# Reshaping a minibinder for a Nitrospira response regulator

The target is a putative response regulator from Nitrospira.

Target sequence: MAQAKILIVDDEVVVAEDIRRQLRALGYLVVGVVASGDEAVRLAGEHQPDLILMDIKLKGSMDGIDAARTIQSRYGTPVIYLTAFSDEETLERARETLPLAYLIKPFVSSDLRAALELALFRQRVSRISEQRGRWLEAVVLSMEDAVVTVDQQGRVTMLNPAAEGLTGWAQPDALGKAVQEVMVLLEPESGRPVPSPAIQVLRKGTPAGLGGRPFLLVSRNGHEHRITDSAAMIRDERGNPSGVVLVFRPVSA

Starting binder: SYEEEIKDLISNFKKPNSLAEFLALLMQMSPGEFESVVKKMTEEELEELEDILENPDFEKVRKRR

Predicted starting complex, target first:
């Protein structure tokens, strides 16, 4: 948090300079100090601040509320309003933008610090949540193990590159297919088809696998691969099934 | 429950018990559920999680501390 980037928007030069000084003393990076809503929108795009301190009352055609609405719509940057006493209609407009906080001018530096720390922590949590999504995608794409996911009906929703290699299916061709069309599994001794572990998980609601015993995966081009696999249910927040993840890998002879 | 999921998440990055169960755990949490877990973490746990998430090599992440 010591390197957080803050944009200050206030048309009173003495006030803006005092805020800048307080932010620097608290260890923040001030990426800009501007006096108009139009400049605020422009610098929010250019510098990508972590948070904006926005005076509600700004001179010109775009007041602080209009600017905040535009910035939040375009960039999602959180705003803390700086306010003096204003009429009820102005305060109601501000409230409708759902700002993180209001600081009534003049404010003490402890109020500024508390508002910033809370706002920046909420932003950090949001950023970590976004990174989790990207990380999960990147890990799945780079894994040596083959990964297939299916929906509640057993239709393929994703193949990673390793799964494309073993099954012989490109993901676009496999999407929506029944998992047993994409992953043809045979018992090595009899050559008989076996039910997919994904279908077993969907049917029984418990983790399934081949018990460490290899089976044959027949690729789309007819090659056979000895594999082991495991499957686990993906559940929604109520605990209801939403799909299955299958992980499989070749085994050596 | 969510505290157990935090421990499982960090533990599975270091020593996964079943890769399918680990992936299912990550895939099943909604963004809201994940945020709730993150909000309860200590600063040390947050820093470890952030480091793991920035390094998408599962094997290398397991070896880092």
């Amino acid at each position: 948090m010591a390197q957080a980037k803050i944009l200050i928007v206030d048309d009173e030069v003495v006030v803006a300079e005092d805020i800048r000084r307080q932010l620097r003393a608290l260890g923040y990076l001030v990426v800009g100090v501007v006096a108009s809503g139009d400049e605020a929108v422009r610098l929010a795009g250019e510098h990508q601040p972590d948070l904006i301190l926005m005076d509600i009352k700004l001179k010109g055609s775009m007041d602080g509320i209009d600017a905040a609405r535009t910035i939040q719509s375009r960039y999602g940057t959180p705003v803390i309003y700086l306010t003096a006493f204003s009429d009820e209609e102005t305060l109601e407009r501000a409230r409708e933008t759902l700002p993180l906080a209001y600081l009534i001018k003049p404010f003490v530096s402890s109020d500024l610090r508390a508002a910033l720390e809370l706002a920046l922590f909420r932003q950090r949590v949001s950023r970590i949540s976004e990174q989790r999504g990207r990380w999960l995608e990147a890990v799945v794409l780079s894994m040596e193990d083959a990964v297939v996911t299916v929906d509640q009906q057993g239709r393929v929703t994703m193949l990673n590159p390793a799964a494309e290699g073993l099954t012989g299916w490109a993901q676009p061709d496999a999407l929506g297919k029944a998992v047993q069309e994409v992953m043809v599994l045979l018992e090595p001794e009899s050559g008989r088809p076996v039910p997919s572990p994904a279908i077993q998980v969907l049917r029984k609601g418990t983790p399934a696998g081949l018990g460490g015993r290899p089976f044959l995966l027949v690729s789309r081009n007819g090659h056979e691969h000895r594999i082991t696999d495991s499957a686990a249910m993906i559940r929604d927040e109520r605990g209801n099934p939403s799909g299955v993840v299958l992980v499989f890998r070749p085994v050596s002879a | 429950s969510y505290e157990e999921e935090i421990k499982d998440l960090i533990s599975n990055f270091k020593k996964p018990n079943s890769l399918a169960e680990f992936l299912a755990l990550l895939m099943q949490m909604s963004p809201g559920e994940f945020e709730s877990v993150v909000k309860k973490m200590t600063e040390e746990e947050l820093e470890e999680l952030e480091d793991i998430l920035e390094n998408p090599d599962f094997e290398k992440v397991r070896k880092r501390r």

Every structure and change in binding here is computed, not measured.

## I6L + M27F + K39E

Does I6L + M27F + K39E give better predicted affinity than the starting binder, our first reference?

Prediction: No, about equal affinity.

In binder helix 2, F27 keeps methionine's contact with the target's I234 and trades T149 for L136 and V245, nonpolar company that seems to accept a ring. Binder position 39 touches the target's F121 and V125 with either charge, probably through its carbon stem. Position 6 makes no lasting contact. The reference stays.

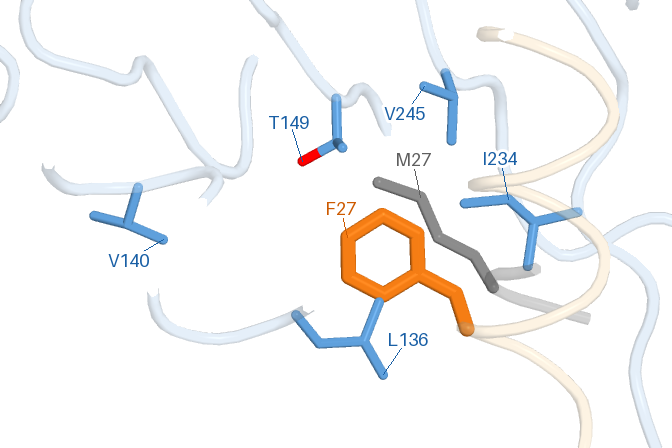
M27F beside target L136, V140, T149, I234 and V245, with the old side chain gray, the new one orange and target residues blue. These views use one predicted model apiece and draw its polar contacts as dashes; only those that persist from model to model count as bonds in the text.

## A20T + E44K + L46I

So if we introduce A20T + E44K + L46I, does predicted binding go down?

Prediction: No, it goes up.

Threonine brings a hydroxyl and more bulk to helix 2, hydrogen bonding to the target's S230 and newly reaching A232 and V245. In helix 4, I46 keeps the target's R124 and adds F121, while position 44 stays out of the interface. Either set of new contacts could be responsible. All three swaps enter the reference.

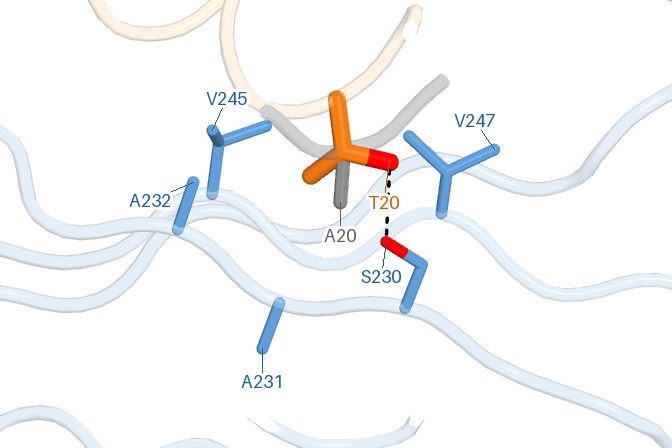
A20T with target S230, A231, A232, V245 and V247.

## L26V + E35M + E50I

Should we expect L26V + E35M + E50I to weaken or strengthen the binder's grip?

Prediction: Weaken it, greatly.

This candidate cannot be placed reliably on the target, so we have only the old contacts to consider. Binder L26 lies against the target's R132, W135 and L136, E35 against the target's V125 and S129, and E50 forms a salt bridge with the target's R124. Shortening the leucine or removing that bridge could each be costly. We keep the reference.

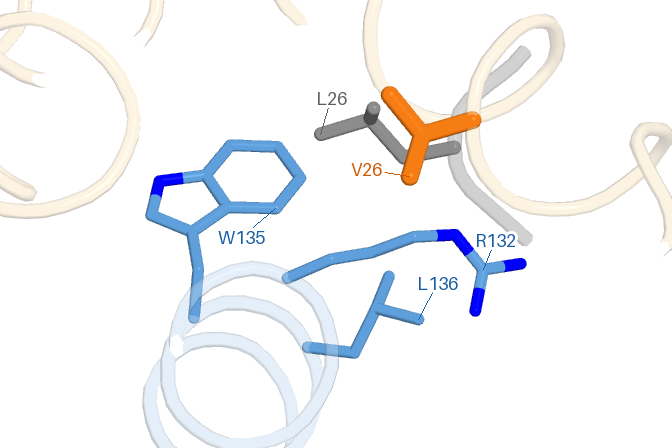
L26V with target R132, W135 and L136.

## E33H + F34T + E50D

How would you describe the impact of E33H + F34T + E50D on modelled binding?

Prediction: Strongly negative, most likely.

Again, no trustworthy arrangement emerges. Replacing binder E33 might ease repulsion from the target's E237, but threonine can hardly cover the surface that F34, in helix 3, occupies on the target's I128, S129 and R132. The shorter D50 may also struggle to reach the target's R124. None of these swaps is kept.

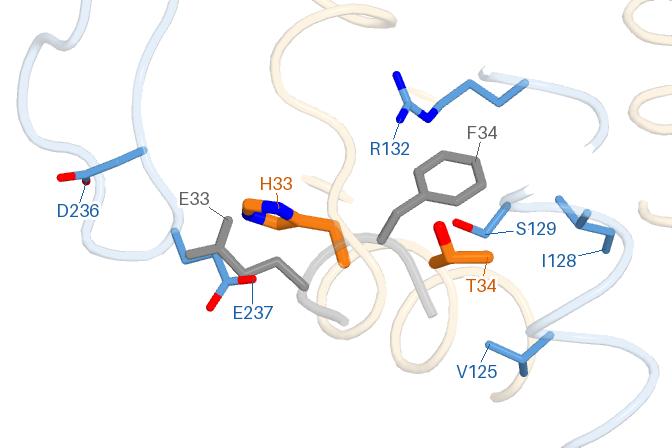
F34T and E33H with target V125, I128, S129, R132, D236 and E237.

## F34Q + L49I

Does F34Q + L49I give better predicted affinity than the reference has?

Prediction: No, far poorer affinity.

Binder F34 and L49 both rest on the target's I128 in the reference. One becomes polar and the other changes its branching, which plausibly disrupts a shared hydrophobic cluster, although the new complex is too uncertain to inspect. The reference stands.

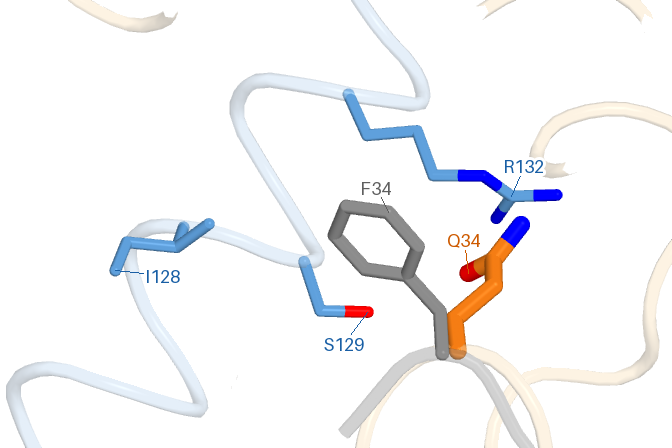
F34Q, with the candidate laid onto the earlier design's pose, beside target I128, S129 and R132.

## E43D + R62K

If we make E43D + R62K, does computed binding fall?

Prediction: Yes, it drops.

Both swaps conserve charge. Binder D43 still pairs with the target's R124, and position 62 in helix 5 no longer sits near the target's like-charged R249. Elsewhere, binder I46 loses the target's F121 while binder L53 gains the target's I128. These mixed changes do not clearly explain the drop. Both swaps are set aside.

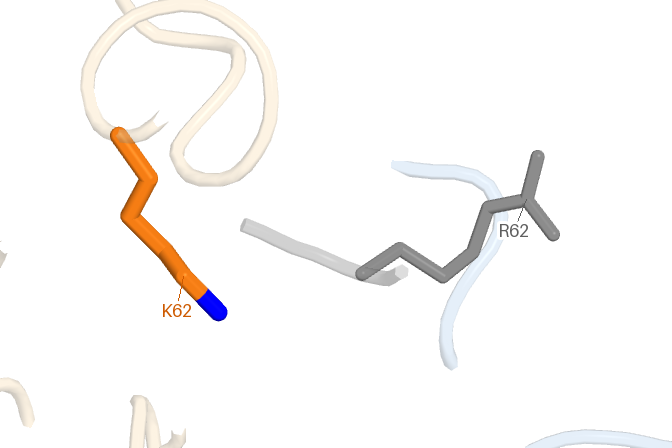
R62K, with the old binder laid onto the new pose and no target residue close enough to draw.

## A24I + Q28S

Would you expect A24I + Q28S to loosen or tighten the grip?

Prediction: Tighten it, by a large margin.

In helix 2, A24 touched the target's A232, whereas the larger I24 reaches the strand residues S230 and V247. S28 gives up glutamine's hydrogen bond to the backbone of the target's R235 and only grazes the surface. Binder T20 switches its hydrogen bond from the target's S230 to D145, and binder L19 gains the target's W135 and V139.

The helix seems to settle into a better seat, though neither swap can be credited alone. This candidate becomes the reference.

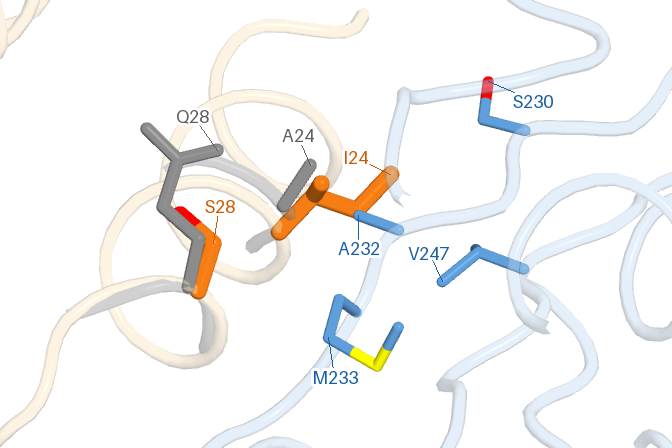
A24I and Q28S, with the old binder laid onto the new pose, beside target S230, A232, M233 and V247.

## L19P + M29E

What impact does L19P + M29E have on predicted binding?

Prediction: Most likely a very negative one.

P19 loses leucine's hold on the target's W135 and V139, and proline's constrained backbone may also disturb helix 2. In the following loop, E29 preserves the backbone hydrogen bond to the target's R132. The contacts point toward position 19, without clearing the new charge at 29. We discard both swaps.

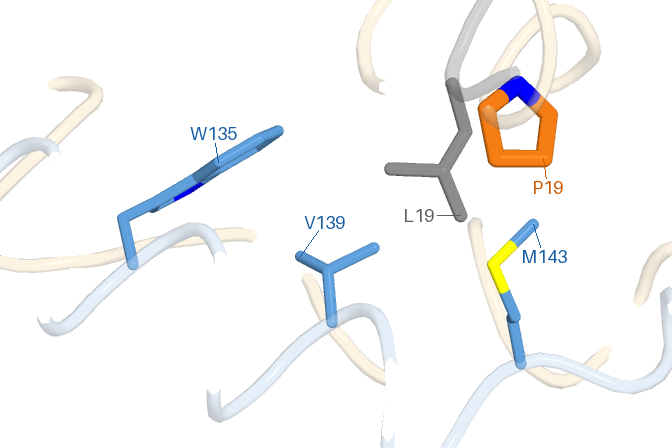
L19P with target W135, V139 and M143.

## T20Y + L26K + S28Q

Does T20Y + L26K + S28Q improve on the reference's predicted affinity?

Prediction: No, affinity is much poorer.

Y20 loses the hydrogen bond to the target's D145. K26 puts a positive charge beside the target's R132, losing both the backbone bond to it and the contact with W135. Restoring binder Q28 brings no steady contact back. Repulsion and lost packing at 26 probably contribute, but three swaps share the result. The reference is unchanged.

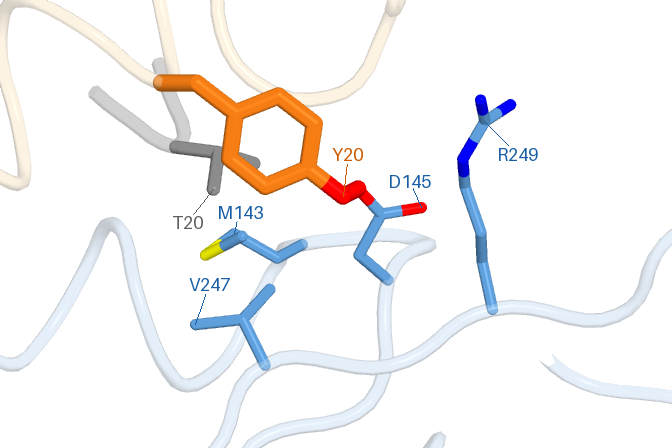
T20Y with target M143, D145, V247 and R249.

## E54N + N55L

So with E54N + N55L, does modelled binding go down?

Prediction: No, it holds steady.

At the end of binder helix 4, N54 turns a glancing contact with the target's Q131 into a hydrogen bond. In the adjoining loop, L55 loses a faint touch on the target's W135. A peripheral hydrogen bond may earn little because water offers a similar one. Neither swap is carried forward.

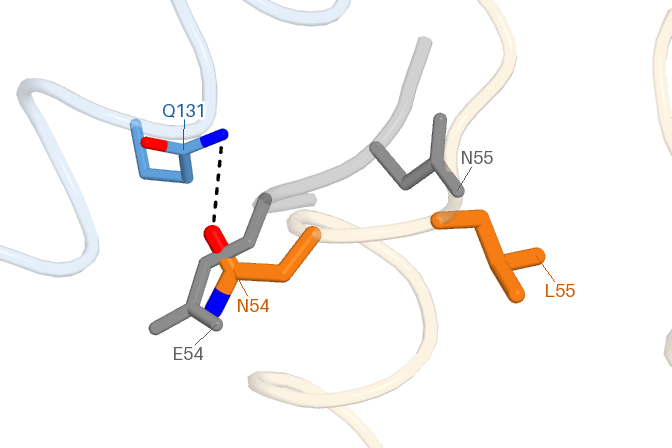
E54N and N55L with target Q131.

## L19V + T20Y + P31D

Can you tell whether L19V + T20Y + P31D weakens or strengthens the predicted grip?

Prediction: It weakens it.

The shorter V19 keeps the target's W135 but loses V139, and Y20 merely brushes the target's D145 and V247. In helix 3, D31 gains a salt bridge to the target's R132 while approaching the like-charged E237. The new bridge apparently cannot offset the rest, and we retain the reference.

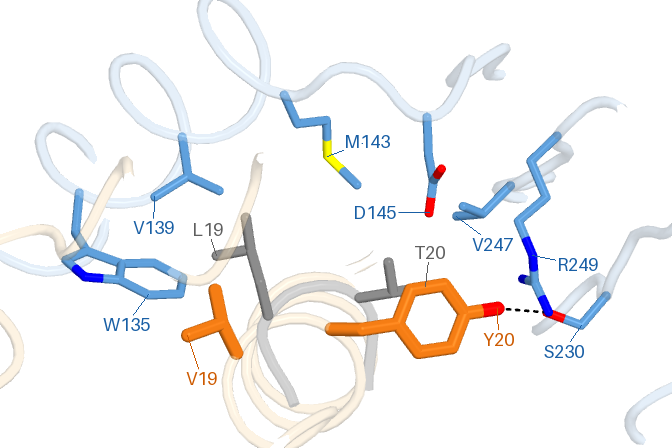
T20Y and L19V with target W135, V139, M143, D145, S230, V247 and R249.

## T20F + I46Q + N55W

How would you judge the effect of T20F + I46Q + N55W on computed binding?

Prediction: Heavily negative, most likely.

F20 touches the target's M143, D145 and R249 but has no hydroxyl to bond with D145. Polar Q46 exchanges the target's F121 for I128, and W55 only skims the target's W135. Binder L19 also loses the target's V139, as with the tyrosine candidates, suggesting that a ring at 20 unsettles its neighbor. The other swaps may matter too, and none is kept.

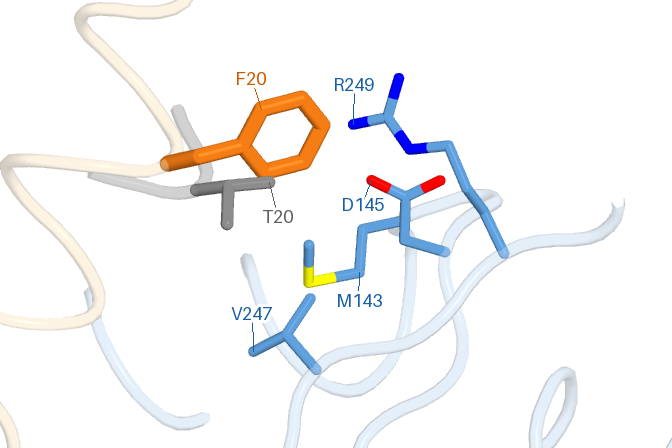
T20F with target M143, D145, V247 and R249.

## L23M + P31A

Does L23M + P31A give better expected affinity than the reference?

Prediction: No, roughly the same affinity.

Flexible, nonpolar M23 keeps the target's L136 and M143 and extends to V140 and V147. Binder A31, like the proline, makes only slight contact. Touching more residues need not help, perhaps because leucine already fills this site adequately. The reference remains.

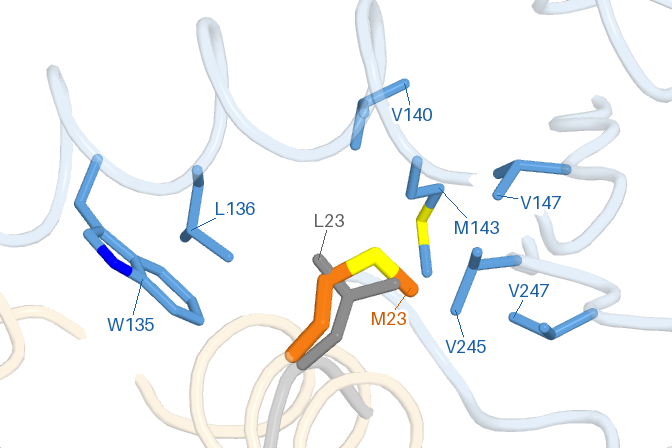
L23M with target W135, L136, V140, M143, V147, V245 and V247.

## Y2K + S11K + M27F

If we introduce Y2K + S11K + M27F, does predicted binding decline?

Prediction: No, it stays about level.

F27 retains the target's L136 and V245 and adds V140 and I234, so a ring again seems tolerated. In helix 1, K2 comes near the target's positive R235, while K11 finds no regular partner. A small gain and a small repulsion might cancel, or neither may matter. We leave these swaps behind.

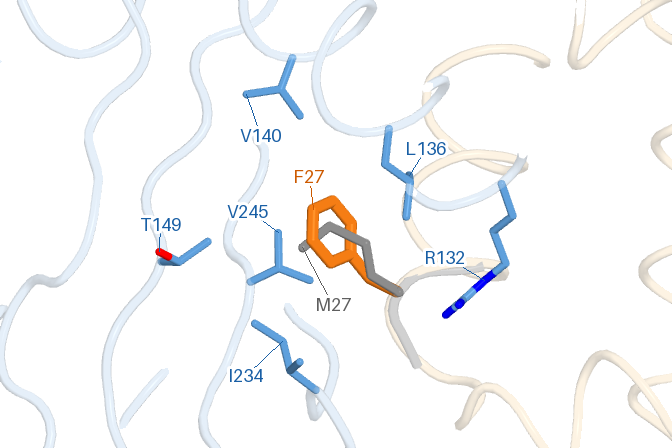
M27F with target R132, L136, V140, T149, I234 and V245.

## L26V + M27V + E50D

Is L26V + M27V + E50D expected to weaken or strengthen the grip?

Prediction: Weaken it, sharply.

V26 keeps its backbone bond to the target's R132 but loses W135, while V27 still meets the target's L136 and V245. D50 pairs with the target's R127 instead of R124 and leaves I128. Shorter side chains seem to miss useful partners, and adjacent valines may also destabilize helix 2. The reference holds.

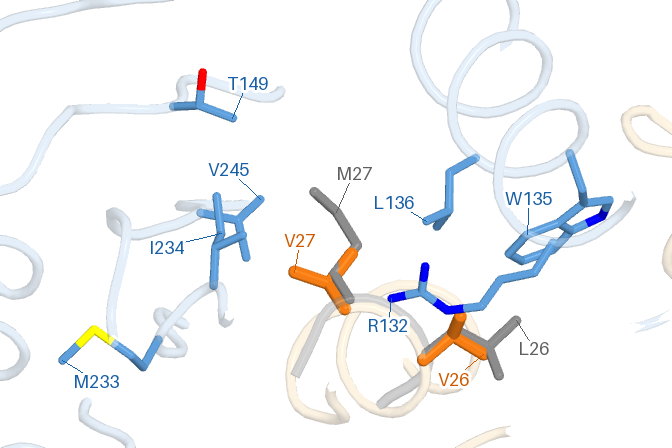
M27V and L26V with target R132, W135, L136, T149, M233, I234 and V245.

## S28F + K39F

How would you describe what S28F + K39F does to modelled binding?

Prediction: A large negative effect, most likely.

Both rings find partners: F28 meets the target's I234 and V245, and F39 adds the target's R122 to F121 and V125. Yet binder T20 loses its hydrogen bond to the target's D145, and binder L19 loses the target's V139. Bulk at 28 may lever helix 2 out of its seat, though F39 could contribute. Neither is adopted.

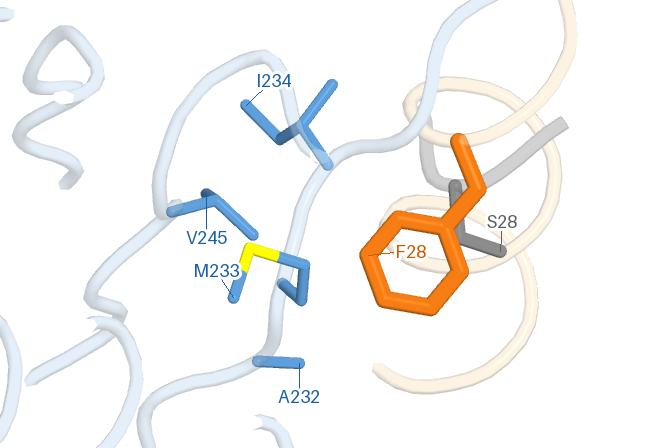
S28F with target A232, M233, I234 and V245.

## E43Y + E47D

Does E43Y + E47D raise predicted affinity above the reference's?

Prediction: No, affinity is about equal.

Y43 gives up the salt bridge to the target's R124 and leans on F121. One turn along binder helix 4, D47 forms its own bridge to that arginine, so one acid appears to stand in for another. The reference is retained.

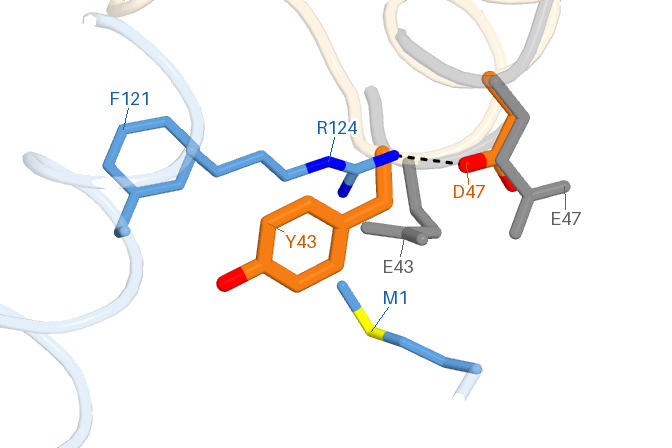
E43Y and E47D with target M1, F121 and R124.

## What does this target want from a binder?

The best design carries A20T + A24I + Q28S + E44K + L46I and is predicted to bind far better than the starting binder, with a confidently modelled interface.

Final binder: SYEEEIKDLISNFKKPNSLTEFLILLMSMSPGEFESVVKKMTEKEIEELEDILENPDFEKVRKRR

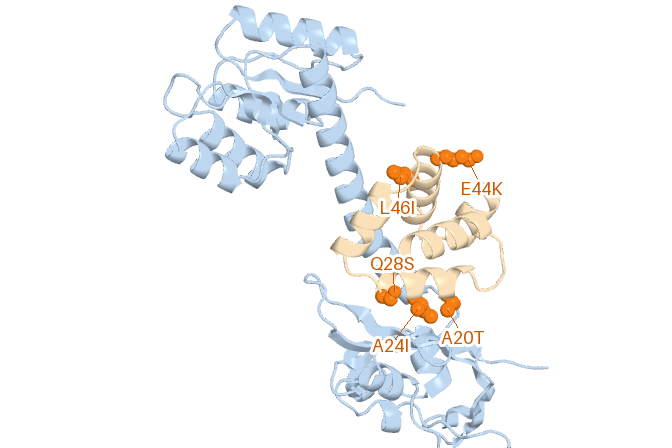
The whole final complex, with the target pale blue, the binder pale orange and side chains that differ from the start as orange spheres.

On binder helix 2, the predictions favor a nonpolar face with enough reach: leucines at 19 and 26 and phenylalanine at 22 around the target's W135, leucine or methionine at 23, and methionine or phenylalanine at 27. Toward the target's strands, they favor isoleucine at 24 together with a small serine at 28, plus threonine at 20, which can hydrogen bond to the target's D145.

Along the target's helix from F121 to R132, they favor hydrophobic binder residues at 34, 46 and 49, with glutamate at 50 and a second acid, at 43 or 47, facing the target's R124. Binder positions 54 and 55 appear more forgiving.

The predictions argue against rings at binder positions 20 and 28, proline or valine at 19, valine or lysine at 26, polar residues at 34, and a shorter or uncharged side chain at 50. Because every candidate combines swaps, each of these preferences is an inference. Together they suggest that keeping helix 2 well seated matters more to predicted binding than simply adding contacts.